# Side-chain edits at the interface between a nanobody and a WYL domain-containing protein

The target was a WYL domain-containing protein from Clostridium sp. BL8, possibly a single domain of it, with the sequence: MYDNYLKTSLEAHKAINIMYMKNSEITQRKIKVLKIRDEDIEAFCYLRHGIRHFRKENILAVEYIQ

The starting binder was a 121-residue nanobody (VHH): QVQLVETGGGLVQPGGSLRLSCAASGFISNYFLTGWARQVPGKGLEWVSYILNDGRIRYQDSVKGRFTISRDNAKSTVYLQMNSLKPEDTAVYYCATLPKERIFSGDGFSWGQGTQVTVSS

Co-folded model of the target and the binder:
Amino acid sequence: MYDNYLKTSLEAHKAINIMYMKNSEITQRKIKVLKIRDEDIEAFCYLRHGIRHFRKENILAVEYIQ
Amino acid sequence: QVQLVETGGGLVQPGGSLRLSCAASGFISNYFLTGWARQVPGKGLEWVSYILNDGRIRYQDSVKGRFTISRDNAKSTVYLQMNSLKPEDTAVYYCATLPKERIFSGDGFSWGQGTQVTVSS
């Protein structure tokens, strides 16, 4: 679904915004993708100031940061 | 601007059913997300179920198999059919919608005023 956005973040070393569902909460996250796997990604999360895993199925929307 | 009005709440015994309705005062055809969240006493607001504009329908694990979300575009109405209700489902249920243009705006969701659901013997 959002593979082009995720690849662009990974390859260009650029942050993107995602809308993410976790623990019954919807939040906006600024992330920079570090690895892309089949069902999840590994990314630096600016909100948490660390590397986190995000399940692809829980990514509700993605946008490039202008 | 969309106004949302929830109806269908009430008092019901465990194992019972309720159907919540959320009527929109305007078009919801340009939504990104429409759904239901609930405020359980002593807990924060939690999402229960929603429909995304790409057709994905999601349910919180605790309600899967018991709750069904649906929409009627002609009536601008979203429904939550709640079956096999448990005391833990007691909450104020809020309808919400997020227009596509507001996904990353920071003030995006429009919320209804809520309808009380109480599951008690």

Residues are numbered sequentially along each chain, without an antibody numbering scheme. The site lay mainly on strands of the target, where M19, M21, I26, L60 and A61 offered nonpolar surface among polar residues such as Q28 and E63. All structures and binding outcomes described here were computed, and none was measured.

In the starting model, the binder's CDR3 placed L98 and I103 against target M19, and F104 across N17, I18, M19, Q28, A61, V62 and E63. F32 of CDR1 rested on target L60 and A61. Framework residue W47 covered target M21, S24 and I26, with a backbone hydrogen bond to S24. In CDR2, Y50 met target M21 and L60, while R56 and R58 hydrogen-bonded to the target's E57–L60 stretch.

Every edit was made in the binder, and each mutant was built from and compared with the current lead, initially the starting design.

## The CDR3 contact and its partners in CDR1 and CDR2

The predicted effect of F104W was to leave binding neither stronger nor weaker. Tryptophan covered the same target residues as phenylalanine and added a hydrogen bond to E63. The patch apparently had room for a larger ring, but the extra bond brought no evident benefit, and the lead was unchanged.

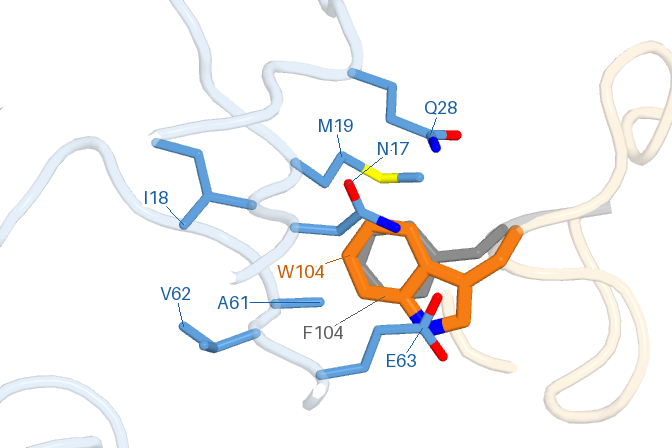
F104W beside target M19, Q28, A61 and E63, with the old side chain in gray, the new one in orange and target residues in blue. In every panel, a dashed line is a polar contact in that particular model; only those that persist from model to model count as bonds in the text.

For L33V+F104D, predicted engagement of the target was reduced. L33 in CDR1 had only grazed target I26 and L60, whereas F104 had made broad contact. The mutant could not be placed reliably, so its contacts are unknown. A small acid near target E63 seems a poor substitute for a ring, although the two edits were not separated.

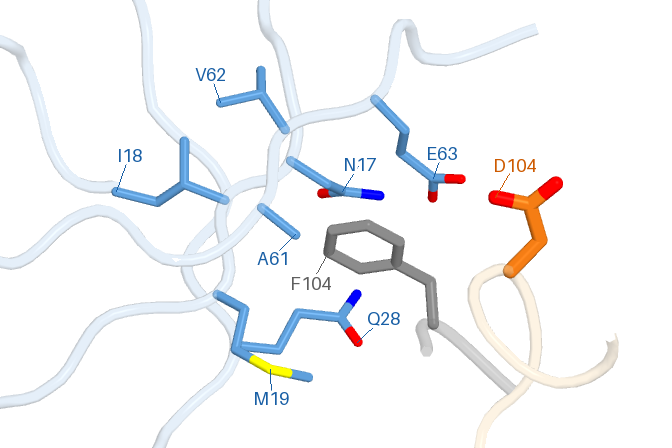
F104D, laid onto the earlier design's pose, with target M19, Q28, A61 and E63.

With R58Y+L98F, the binder was predicted to grip the target less well. The edits replaced the arginine that bonded to target N58 and the E57 backbone, and enlarged the side chain facing M19. No dependable binding geometry emerged, and neither edit could be singled out.

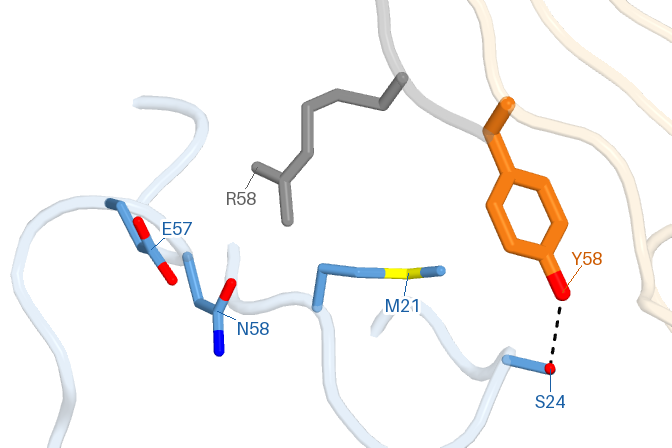
R58Y with target M21, S24, E57 and N58.

The Y50W+F104L mutant was expected to be a poorer binder than the current lead. It put a bulkier ring at the position facing target M21 and L60 and removed the ring from position 104. Crowding at one site or lost coverage at the other could be responsible, but the pose was too uncertain to tell.

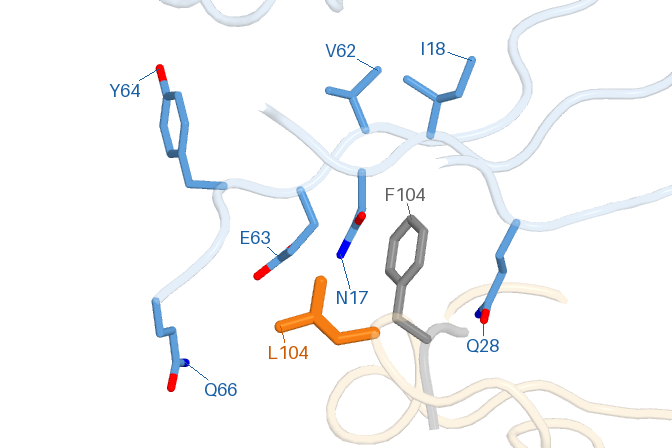
F104L with target N17, I18, Q28, V62 and E63.

## CDR2 and the neighbouring loops

Between N53D+R58W and the current lead, the predicted advantage went to the mutant, which became the new lead. Position 53 had no persistent target contact in either form. At position 58, tryptophan gave up the arginine's hydrogen bonds and lay against target M21 and S24. Binder Y50 and F109 also gained contact with target I26, and L52 with L60. Covering methionine with a broad ring plausibly outweighed the exposed hydrogen bonds, though a contribution from N53D cannot be excluded.

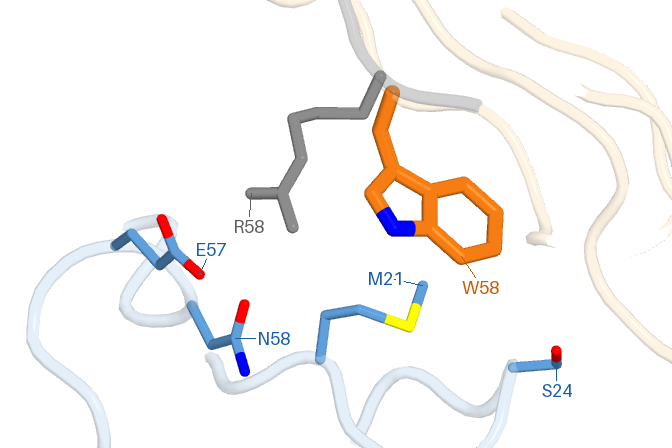
R58W with target M21, S24, E57 and N58.

Y50L was predicted to strengthen binding, and it was carried forward. Tyrosine had touched target M21, I26 and L60, while leucine retained only M21, and the contacts just gained by binder L52 and F109 receded. The contacts alone therefore did not explain the gain. A compact nonpolar side chain may simply have fitted better alongside W47 and the new W58.

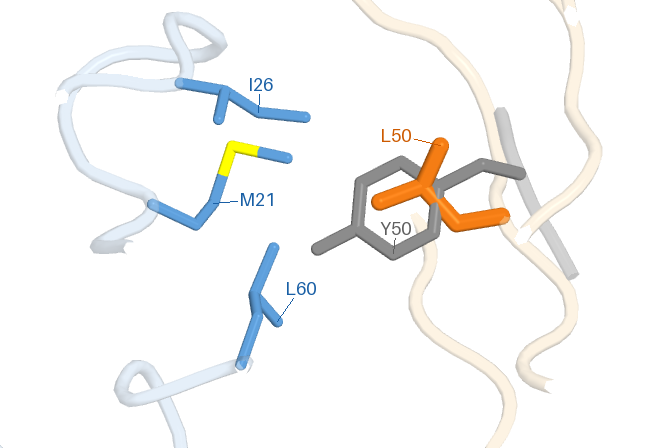
Y50L with target M21, I26 and L60.

With Y31V+P99L, modelled engagement improved, and this mutant took over as the lead. Neither position, in CDR1 and CDR3 respectively, held a steady contact with the target before or after, but binder I103 now reached target A61. The effect was presumably indirect, perhaps because replacing proline let CDR3 settle differently. Neither edit was tested alone.

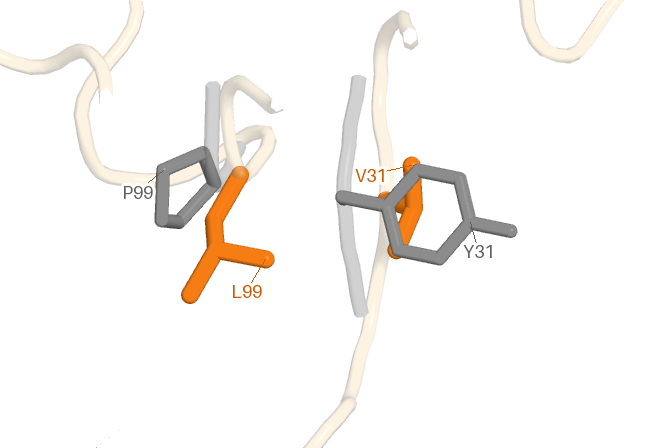
Y31V+P99L, with no target residue close enough to be drawn.

Carrying R56G+F104W, the binder was expected to hold the target less firmly. In the lead, R56 lay against target Y2 and hydrogen-bonded to it and to the backbone of I59 and L60. Glycine did none of this. W104 again bonded to target E63, but binder I103 lost M19 and A61, and new contacts from D54 to target M1 and L50 to L60 did not compensate. Since F104W had been neutral in the starting design, loss of the arginine was the likelier cause.

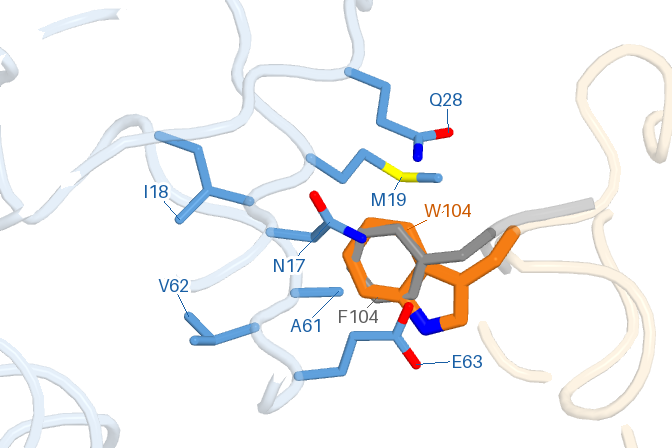
F104W with target M19, Q28, A61 and E63.

The L50Y+W58R mutant was predicted to be a far worse binder than the lead. Both starting residues resumed their original contacts: Y50 with target M21 and L60, and R58 with N58 and the E57 backbone. This gave up L50's contact with target I26 and W58's cover of M21 and S24, and binder R56 no longer rested against Y2. Because V31, D53 and L99 remained, the reversal suggested that the L50 and W58 pair mattered in its own right.

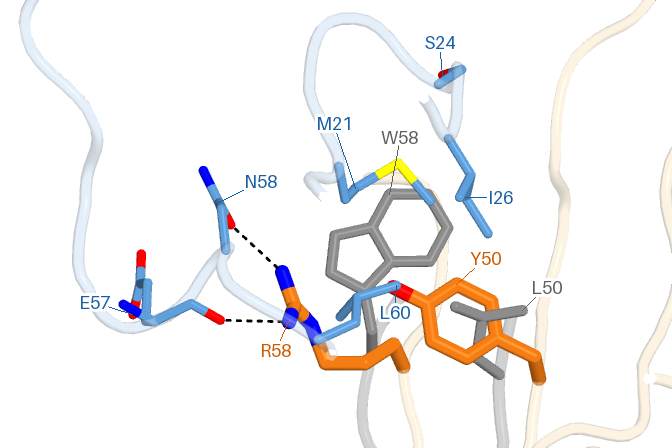
L50Y+W58R with target M21, S24, I26, E57, N58 and L60.

## Contacts around target I26, L60 and A61

F109W against the current lead was a predicted tie, and the edit was not retained. The larger ring turned a marginal CDR3 contact with target I26 into a definite one. Binder W47 and L50 already covered that residue, which may explain why more contact added little.

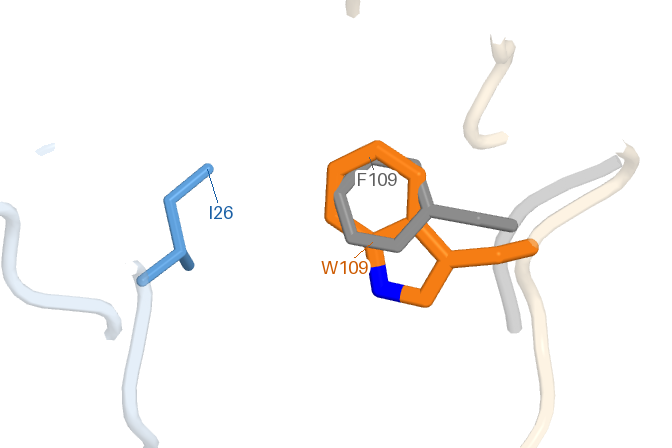
F109W with target I26.

F104L, here made alone, was predicted to weaken binding. Leucine still reached target N17, I18, M19, Q28 and E63 but lost A61 and V62, and neighbouring I103 lost M19 and A61. Nonpolar character was apparently insufficient, and the reach of a flat ring seemed to help seat this part of CDR3.

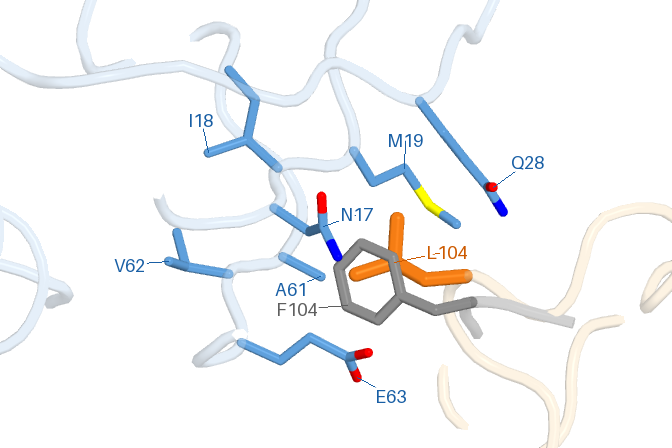
F104L with target M19, Q28, A61, V62 and E63.

For L52F, computed engagement was comparable to that of the lead, which stayed in place. Phenylalanine pressed against target L60, which leucine had only brushed. Meanwhile binder L50 lost target I26, W58 lost S24, and R56 lost its bond to the I59 backbone. The local gain seems to have been offset across CDR2.

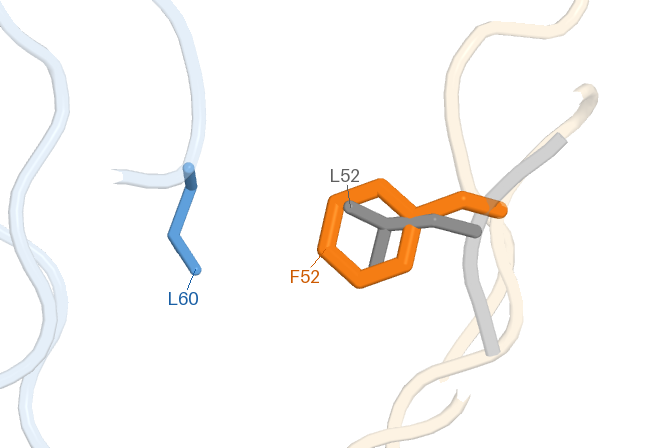
L52F with target L60.

With F32V+L50V, the predicted grip was much weaker. F32 had rested on target A61, and L50 on M21 and I26, but both valines only skimmed the surface. Binder R56 lost its bonds to target Y2 and the L60 backbone, and F104 lost A61, although L33, L52 and F109 gained nonpolar contacts. One or both valines were probably too short to fill the space.

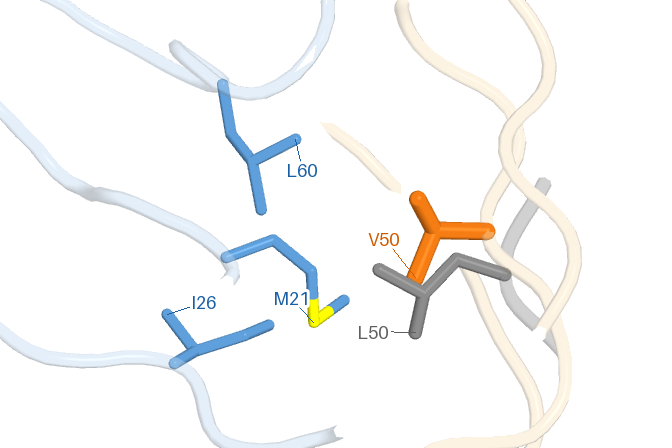
L50V with target M21, I26 and L60.

The F32E mutant was expected to bind far less well than the lead. Glutamate hydrogen-bonded to target Y2 but abandoned A61. Binder L50 shifted from target I26 to L60, and R56 lost its bond to the L60 backbone. This single edit suggested that one polar bond could not repay the exchange of a ring for a charge beside nonpolar surface.

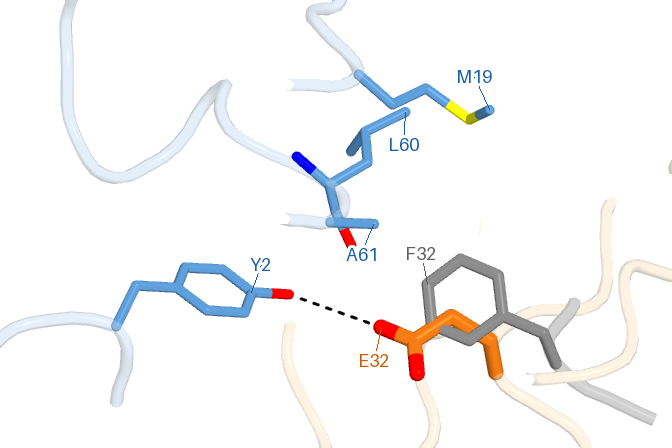
F32E with target Y2, M19, L60 and A61.

## The target's Y2 and I59–E63 region

Between L50M+R56M and the lead, the prediction strongly favored the lead. M50 preserved leucine's contacts with target M21 and I26, whereas M56 merely grazed L60, and binder I103 lost A61. Methionine has much of arginine's length but cannot donate its hydrogen bonds to Y2 and the target backbone. Position 56 was thus the more probable cause, though it was not isolated.

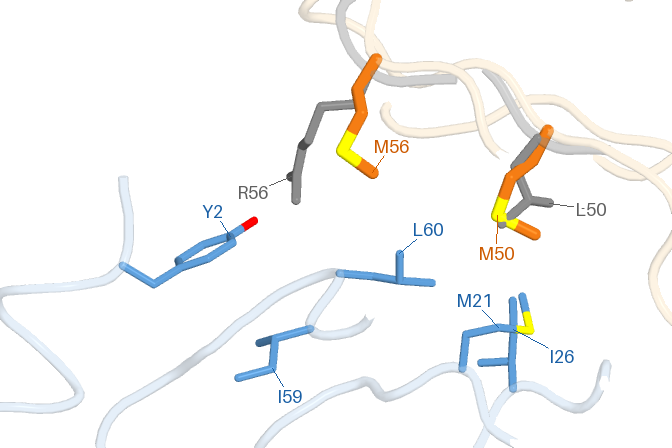
L50M+R56M with target Y2, M21, I26, I59 and L60.

F32I+R56F was predicted to weaken binding greatly. It removed both the ring against target A61 and the hydrogen-bond donor facing I59 and L60. The mutant had no trustworthy pose, so the loss could not be apportioned.

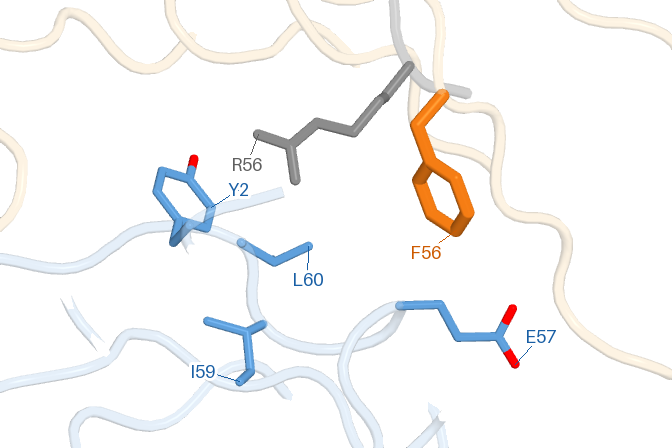
R56F with target Y2, E57, I59 and L60.

For F104K, predicted engagement fell sharply. Lysine formed a salt bridge with target E63 but left the rest of the patch that phenylalanine had covered. Binder I103 gained a backbone hydrogen bond to target Q28 while losing M19 and A61. An exposed charge pair appeared to be worth much less than broad burial.

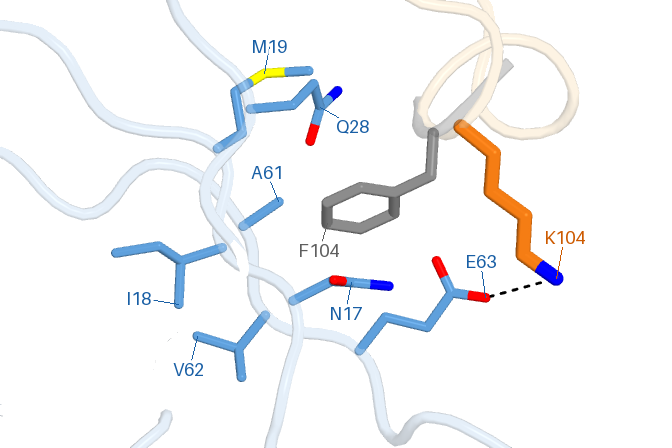
F104K with target M19, Q28, A61 and E63.

With W58M+F104Y, the binder was expected to grip the target far less well. M58 kept target M21 but exchanged S24 for N58 and L60. Y104 retained Q28 and E63 and bonded to the backbone of A61 and V62, yet left N17, I18 and M19. Binder W47 also lost target M21, and R56 lost Y2. The hydroxyl may have drawn the ring out of position, but the methionine could equally have contributed.

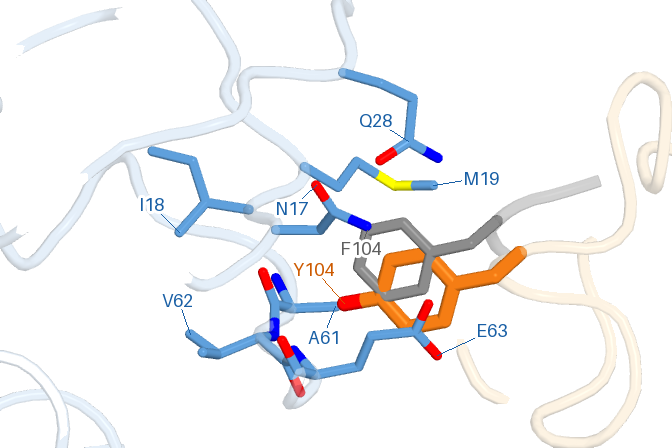
F104Y with target M19, Q28, A61, V62 and E63.

## What the target asks of a binder

The best design carried Y31V+Y50L+N53D+R58W+P99L. Its interface was confidently modelled, and it was predicted to bind far better than the starting nanobody. Its sequence was: QVQLVETGGGLVQPGGSLRLSCAASGFISNVFLTGWARQVPGKGLEWVSLILDDGRIWYQDSVKGRFTISRDNAKSTVYLQMNSLKPEDTAVYYCATLLKERIFSGDGFSWGQGTQVTVSS

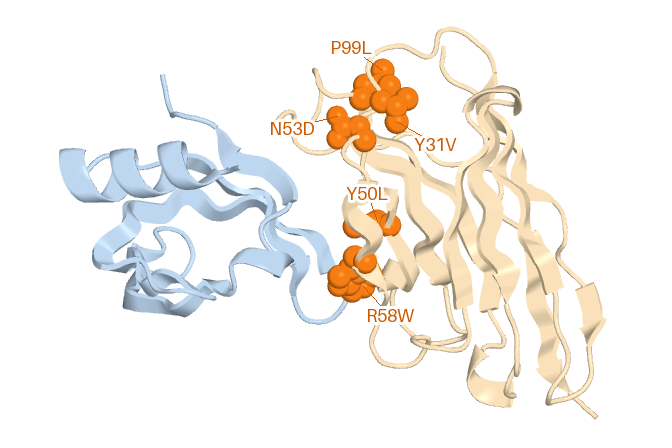
The final complex, with the target in pale blue, the binder in pale orange and side chains that differ from the start as orange spheres.

The predictions favor nonpolar cover of two neighbouring target patches. Around M21, S24 and I26, they favor leucine over tyrosine at binder position 50 and tryptophan at 58, beside the unvaried W47. Across M19, A61 and E63, they favor phenylalanine at 104, flanked by L98 and I103, with tryptophan an equal substitute in the starting design. Phenylalanine at 32 was preferred against target A61. Arginine at 56 appeared to be the main polar side chain worth keeping, bonding to target Y2 and the I59 and L60 backbone, although it was only ever replaced alongside another edit.

The predictions argue against charge or smaller side chains at binder positions 32 and 104, against shortening L50 to valine, and against removing the hydrogen-bond donor at 56. Added bulk at 52 or 109 brought no evident gain, and neither did new polar bonds to target E63. The favored set also included V31, D53 and L99, which lacked steady target contacts and whose individual contributions remain unresolved.